Substitutions in a minibinder against a Parasutterella response regulator

The target is a response regulator transcription factor from Parasutterella, or possibly one domain of it.

Target: MEALVRIVDDEETVRNSEIFIFKLAGIPAAAYSSAEEFLAKDDLTVPGCIILDLRMLEMSGLQLQRCLLEKGSDLPIIFLTGHGTVDAAVMALKNGAVDFLQKPAKPEKLLEVVKVHLQQNKELRLSKALIQEKINKLNGDRAACR

Starting minibinder: SAELVNQAKHFFKYQAPGLTEEMAAGIKALKDDPRVEGLTAPELLRFIKRFLRERFGFVPDVYDPDQ

Backbone model:
């Protein structure tokens, strides 16, 4: 299954520019204008990552991050912000973000960061599947011994 | 397609310092140009770079995956 980059940002220019960048690189991407739209429409079972604008007014990036943790999501979150302060970066990392970028993100840097986290999420999903297979085998062996 | 041209317009507007509103409007109008039908994103990028150079004398400083 191909990995999907999710772009969550209320700015049309940002969403459309980033979608074009991922199209140039041949990476599947989907864009959402709000956290609510993202949660309503996206399939979190598809591996990938999330590029999230920290400033979204109706649901802050931190509230979305908490919601994803409650749902058991393992999708890595990369924050993208126009307020490149140390405090914003520290807050994002303390809440489990895997990376932080300033707007406008240079396409080379955006692609570099995204590719690393797409690969890491793919490896995590594979490791989880192998662990579940071992659990299923152990349960089957116990049943057979009965 | 019209969606791809719109995405490209936003890309140039956001990534290219010095892109004017007239240039952005010129890119948007390309959605009706048969020469952009069926182009991939890299092909459209090259087409728009040539269009800006020829029509406006503008050489955009933007990411190009072929470089």
């Amino acid at each position: 299954m191909e990995a999907l980059v999710r772009i969550v940002d209320d700015e049309e220019t940002v969403r459309n520019s980033e979608i074009f960048i991922f199209k140039l690189a041949g990476i599947p991407a989907a864009a959402y204008s709000s956290a609510e739209e993202f949660l309503a429409k996206d399939d979190l079972t598809v591996p990938g990552c999330i590029i999230l604008d920290l400033r979204m007014l109706e649901m802050s990036g931190l509230q979305l991050q908490r919601c994803l943790l409650e749902k058991g999501s393992d999708l890595p979150i990369i924050f993208l912000t126009g307020h490149g302060t140390v405090d914003a970066a520290v807050m994002a990392l303390k809440n489990g973000a895997v990376d932080f970028l300033q707007k406008p993100a240079k396409p080379e840097k955006l692609l570099e960061v995204v590719k690393v986290h797409l690969q890491q999420n793919k490896e995590l999903r594979l490791s989880k599947a192998l662990i579940q297979e071992k659990i299923n085998k152990l349960n089957g062996d116990r049943a057979a011994c009965r | 397609s019209a969606e791809l041209v719109n995405q490209a317009k936003h890309f140039f507007k956001y990534q290219a310092p010095g892109l004017t509103e007239e240039m952005a409007a010129g890119i948007k109008a390309l959605k009706d140009d048969p020469r952009v039908e069926g182009l991939t994103a890299p092909e459209l990028l090259r087409f728009i770079k040539r269009f800006l150079r020829e029509r406006f004398g503008f050489v955009p400083d933007v990411y190009d995956p072929d470089q």

Every structure and binding outcome here comes from prediction, and none has been measured.

Q: Should I expect L4→V to leave predicted binding intact, or change it?

A: Change it, much for the worse. In the parent sequence (the best design so far, here the starting one), L4 on helix 1 rests against target F20 and K23. The mutant has no reliable pose. Valine is shorter and less suited to a helix, so it may fail to reach these partners.

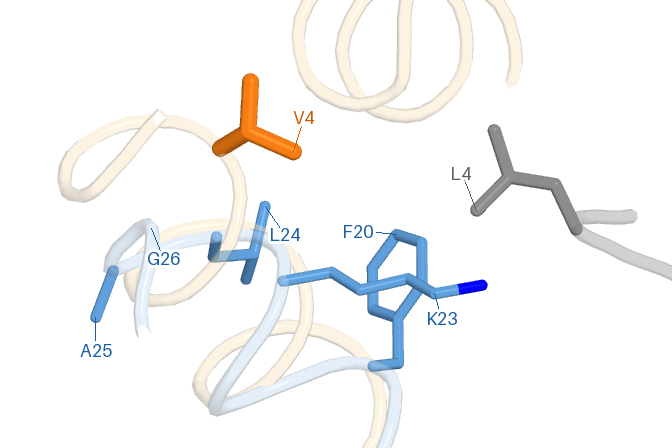
L4→V overlaid on the parent's pose near F20 and K23, with the old side chain gray, the new one orange and target residues blue. Each close-up shows one of several predicted models, with close polar atoms joined by dashes; the text goes by what most predictions agree on, which may be fewer bonds.

Q: How does the P65→G mutant compare with the parent sequence in predicted affinity?

A: It falls far short. P65, in the binder's C-terminal loop, lies against target L24, while glycine makes no lasting contact. Losing the ring probably both removes a nonpolar surface and loosens the loop.

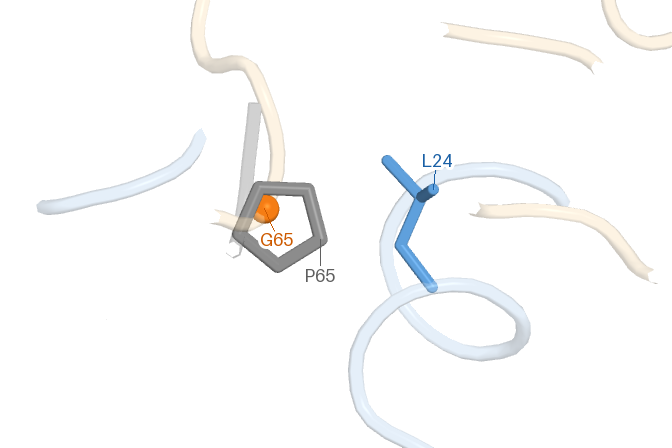
P65→G beside target L24.

Q: What does F11→M do to modelled binding?

A: It weakens it greatly. F11 on the binder's helix 1 meets target F20 and I21, and with methionine the binder finds no dependable placement. A flexible chain, though hydrophobic, seems a poor replacement for a flat, rigid ring.

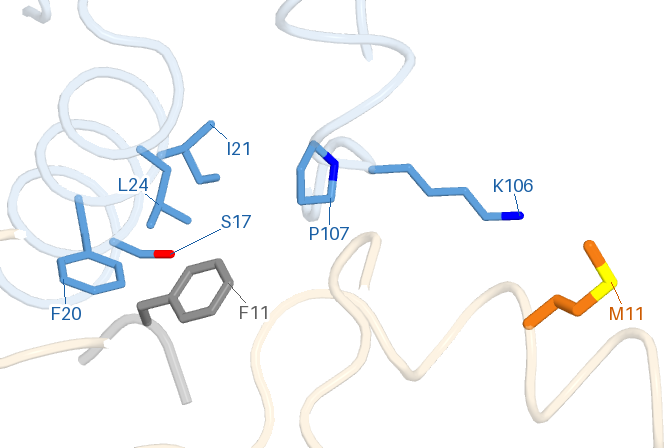
F11→M overlaid on the parent's pose, near target S17, F20 and I21.

Q: Is A41→Q expected to preserve binding or alter it?

A: Alter it, for the worse by a wide margin. A41 on the binder's helix 3 nestles against target F20, K23 and L24. The mutant's pose is uncertain, plausibly because a long polar side chain does not fit where a methyl group did.

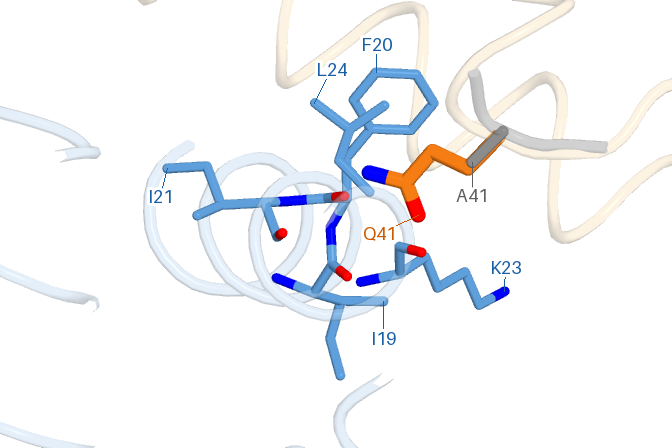
A41→Q overlaid on the parent's pose, near target F20, K23 and L24.

Q: Where does the F11→L mutant stand against the parent sequence in computed affinity?

A: Far below it. The binder shifts, and L11 touches target S17 instead of F20 and I21. As with methionine, hydrophobicity without the ring's shape appears insufficient.

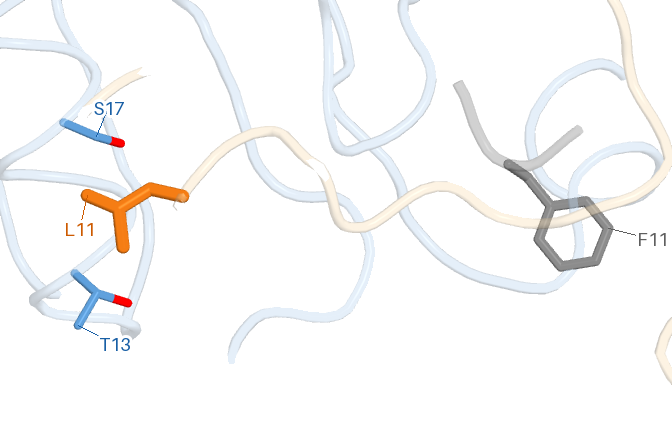
F11→L with target T13 and S17, the parent overlaid on the mutant's pose.

Q: What is the predicted effect of F11→V on binding?

A: It weakens binding sharply, and no trustworthy pose emerges. Valine is smaller still and probably cannot cover target F20 and I21 as the ring does.

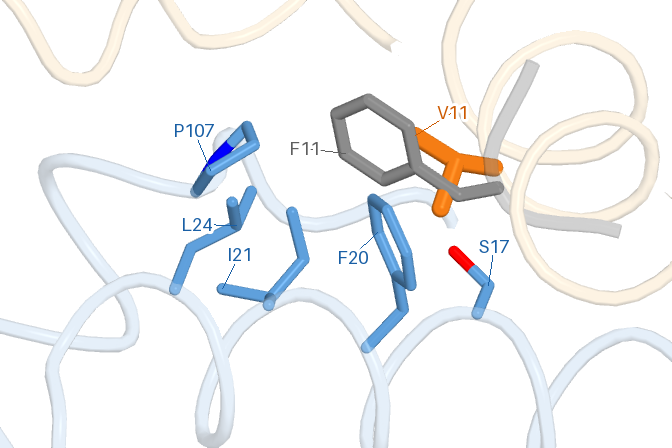
F11→V near target S17, F20 and I21.

Q: Should L44→F leave modelled binding as it is, or change it?

A: Change it, much for the worse. L44 on the binder's helix 3 only grazes target F20, and the mutant cannot be placed with confidence. So faint a contact explains little, though the ring might crowd the interface or disturb the binder's own packing.

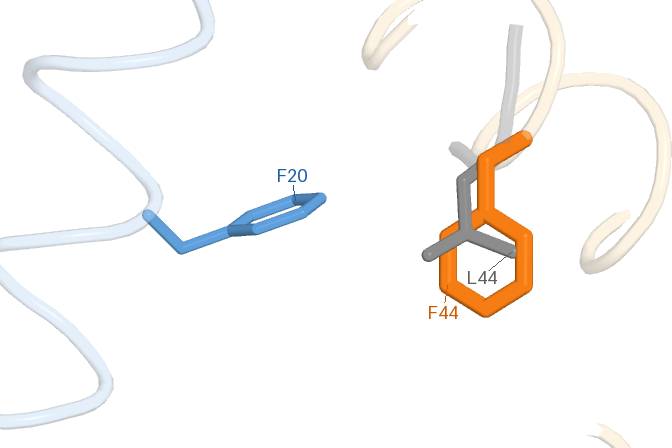
L44→F overlaid on the parent's pose, beside target F20.

Q: How does the predicted affinity of the A8→L mutant compare with the parent's?

A: It is far lower. A8 on the binder's helix 1 sits against target F20, and leucine leaves the pose unresolved. The likely problem is room, since a larger side chain would hold the helix away from the target's ring.

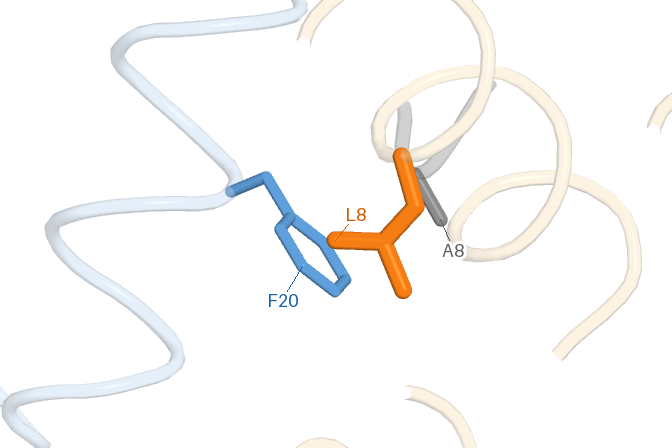
A8→L overlaid on the parent's pose, beside target F20.

Q: What does Y14→W do to computed binding?

A: It strengthens it. Y14 on the binder's helix 1 lies against target T13, V14 and S17 and the loop residue P104, and tryptophan keeps the same partners. Its broader ring may simply cover them more fully. This mutant becomes the parent sequence.

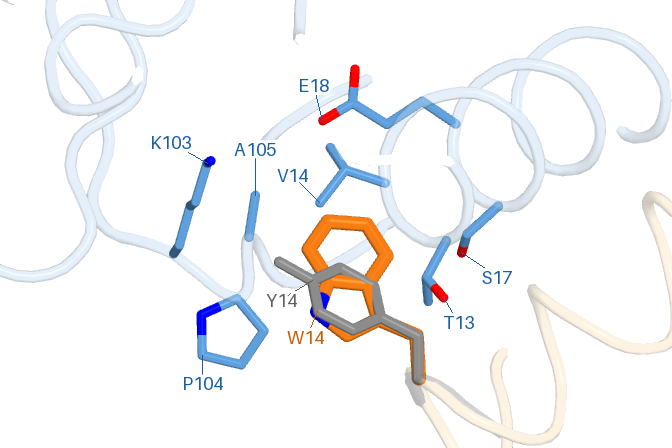
Y14→W among target T13, V14, S17 and P104.

Q: Should I expect Q7→F to keep predicted binding the same, or move it?

A: Move it, a long way down. Q7 on the binder's helix 1 touches target N16, I19 and F20 and forms a hydrogen bond with K23. Phenylalanine touches all of these but cannot make that bond, which suggests that packing does not replace the polar link.

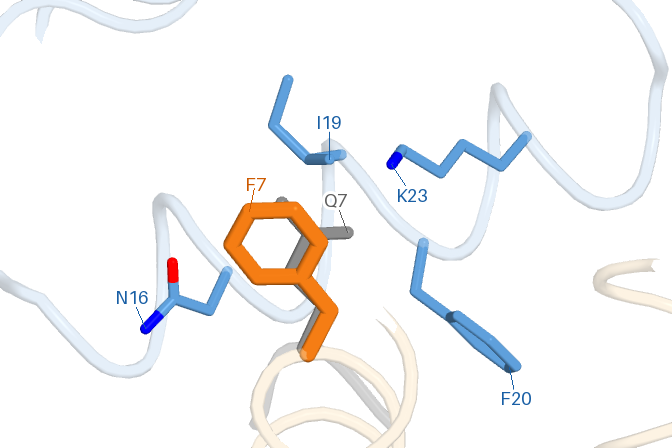
Q7→F with target N16, I19, F20 and K23.

Q: How does the Q15→E mutant measure up to the parent sequence in modelled affinity?

A: It falls well short, with no reliable pose. In the current parent, Q15 on helix 1 touches target P107 and forms a hydrogen bond with the backbone of A105. Glutamate has nearly the same shape but is charged and cannot donate a hydrogen bond, and either difference could be responsible.

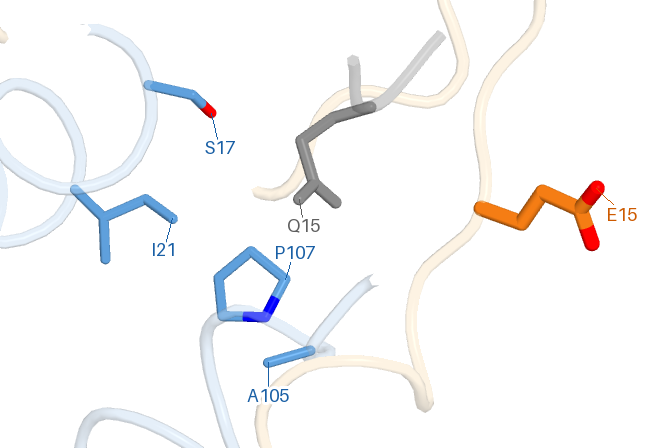
Q15→E overlaid on the parent's pose, near target A105 and P107.

Q: What is F11→Y predicted to do to binding?

A: Nothing notable; binding holds steady. Tyrosine keeps the parent's contacts with target F20, I21 and now also L24, and adds P107 and a hydrogen bond from its backbone to S17. Binder H10 gains a similar bond to S17 and W14 reaches target K103, but binder Y63 loses target L24. The retained ring seems to be what counts, as the extra contacts bring no clear gain. The parent keeps F11.

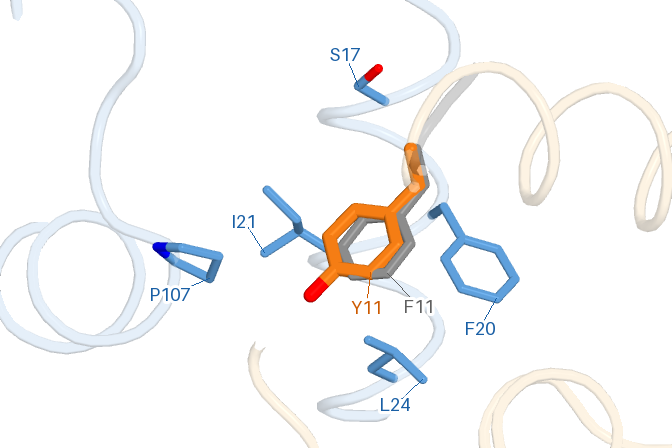
F11→Y with target S17, F20, I21, L24 and P107.

Q: Will Q7→V leave computed binding intact, or change it?

A: Change it, greatly for the worse. The mutant has no settled pose. Valine is short for reaching target N16, I19 and F20 and, like phenylalanine, cannot form a hydrogen bond with K23. Both results point to a need for glutamine's polar tip.

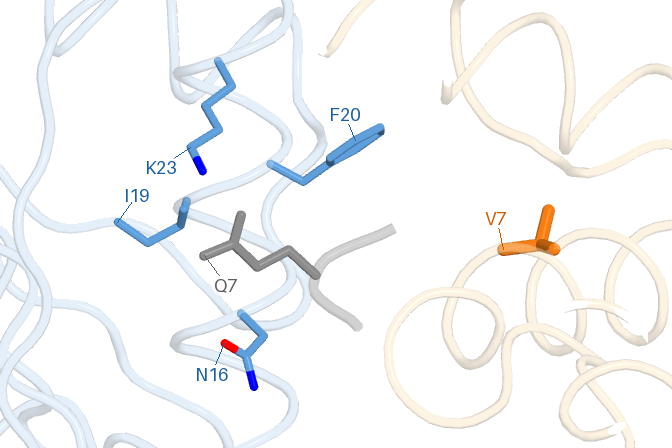
Q7→V overlaid on the parent's pose, near target N16, I19, F20 and K23.

Q: How does the F11→H mutant compare with the parent sequence in expected affinity?

A: It falls short. Histidine keeps target F20 and I21 and both touches and hydrogen-bonds to S17, while binder W14 gains target K103. However, position 11 loses target L24. A smaller, more polar ring appears to serve better here than the aliphatic side chains, but less well than phenylalanine or tyrosine.

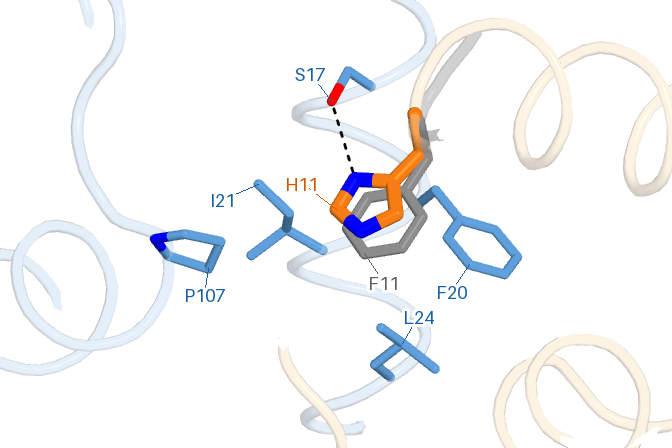
F11→H with target S17, F20, I21 and L24.

Q: What does F56→Y do to binding in the prediction?

A: Very little; binding stays about level. Neither residue at this position on the binder's helix 3 makes a persistent target contact, so the added hydroxyl presumably has nothing there to engage. The parent keeps F56.

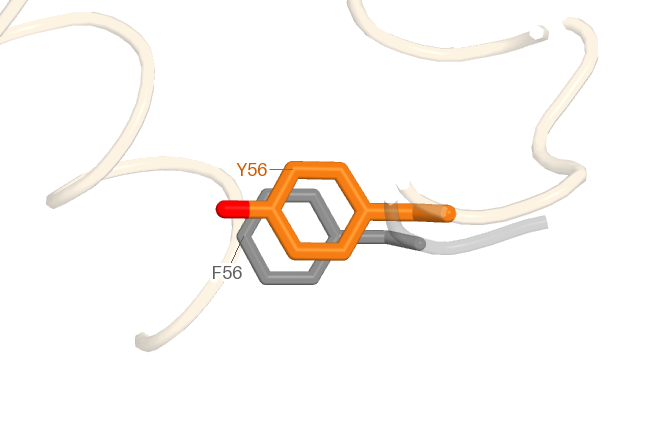
F56→Y, with no target residue close enough to draw.

Q: Should I expect Q15→Y to preserve modelled binding, or change it?

A: Change it, for the better. Tyrosine keeps glutamine's contact with target P107 and its hydrogen bond to the A105 backbone, and also reaches I21. The backbones of binder H10 and F11 gain hydrogen bonds to target S17, although F11 loses L24. Unlike glutamate, tyrosine is neutral and can donate a hydrogen bond, and its ring probably adds useful nonpolar packing. This mutant becomes the parent sequence, carrying Y14→W/Q15→Y.

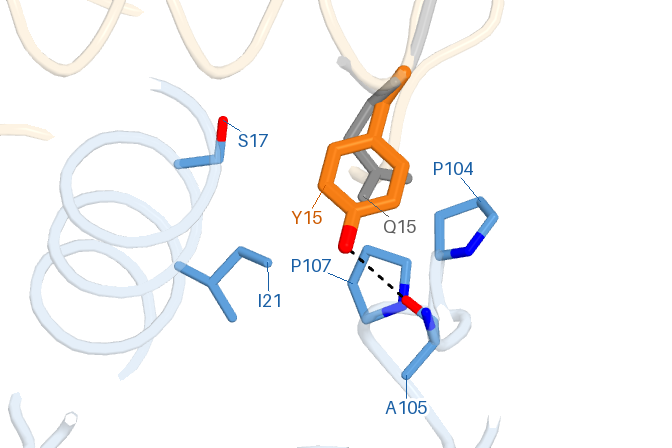
Q15→Y with target S17, I21, A105 and P107.

Q: Where does the A8→N mutant rank against the parent sequence in predicted affinity?

A: Far behind it. The binder moves, position 8 trades target F20 for no stable contact, and binder L4 loses target K23. Polar asparagine fares poorly just as nonpolar leucine did, so size is the likeliest shared cause.

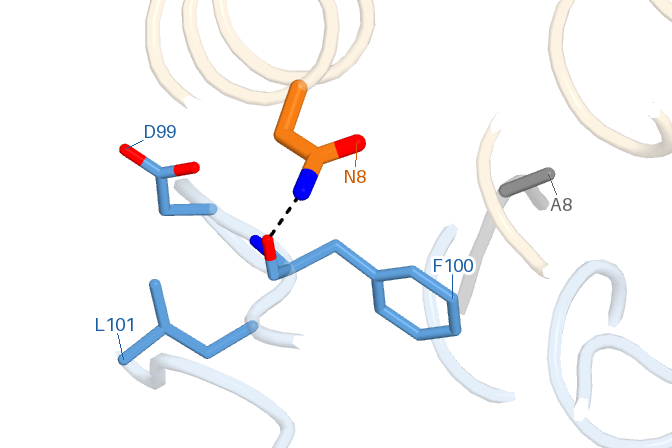
A8→N with target D99, F100 and L101, the parent overlaid on the mutant's pose.

Q: What is the computed effect of L44→R on binding?

A: It weakens binding severely and leaves the pose in doubt. Again, leucine's slight touch on target F20 does not explain the loss. Arginine and phenylalanine are both larger than leucine, so either may upset the packing around the binder's helix 3.

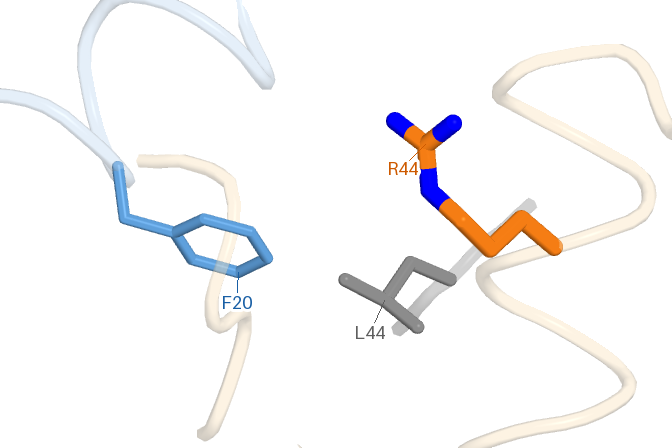
L44→R overlaid on the parent's pose, beside target F20.

Q: Is A41→R predicted to leave binding intact, or change it?

A: Change it, much for the worse. Arginine still touches target F20, K23 and L24, but brings its positive charge close to that of K23. Binder L4 loses F20 and K23, and Q7 loses its hydrogen bond to K23. Repulsion may contribute, but neutral glutamine also fares badly here, so bulk is probably the common problem.

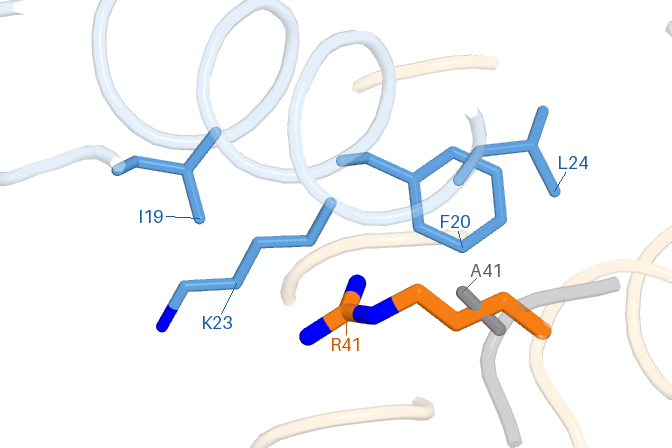
A41→R with target I19, F20, K23 and L24.

The best design overall carries Y14→W/Q15→Y. It is predicted to bind far better than the starting minibinder, and its interface is modelled with confidence.

Final minibinder: SAELVNQAKHFFKWYAPGLTEEMAAGIKALKDDPRVEGLTAPELLRFIKRFLRERFGFVPDVYDPDQ

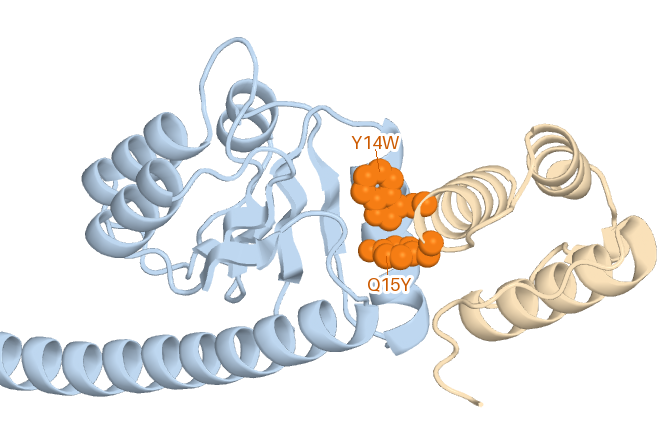
The final complex, with the target pale blue, the binder pale orange and the substituted side chains W14 and Y15 as orange spheres.

The predictions favor a binder that fits closely around target F20, K23 and L24. On the binder, that means leucine at 4, small alanines at 8 and 41, and a glutamine at 7 whose polar tip can bond to K23. Position 11 does best with phenylalanine or tyrosine against target F20 and I21. Leucine is preferred at 44 despite its slight contact, and proline at 65, against target L24. Binder H10, P42, L45 and Y63 also line the interface, but their preferences are untested.

The predicted gains come where the binder's helix 1 meets the target loop running from K103 to A105. Position 14 favors a broad tryptophan ring against target T13, V14, S17 and P104. Position 15 favors tyrosine, which covers target I21 and P107 while keeping a hydrogen bond to the A105 backbone.

The same predictions argue against extra bulk at binder positions 8, 41 and 44, valine at 4, nonpolar replacements at 7, aliphatic side chains or histidine at 11, and glycine at 65. They also disfavor a negative charge at 15 and a positive one at 41, beside target K23.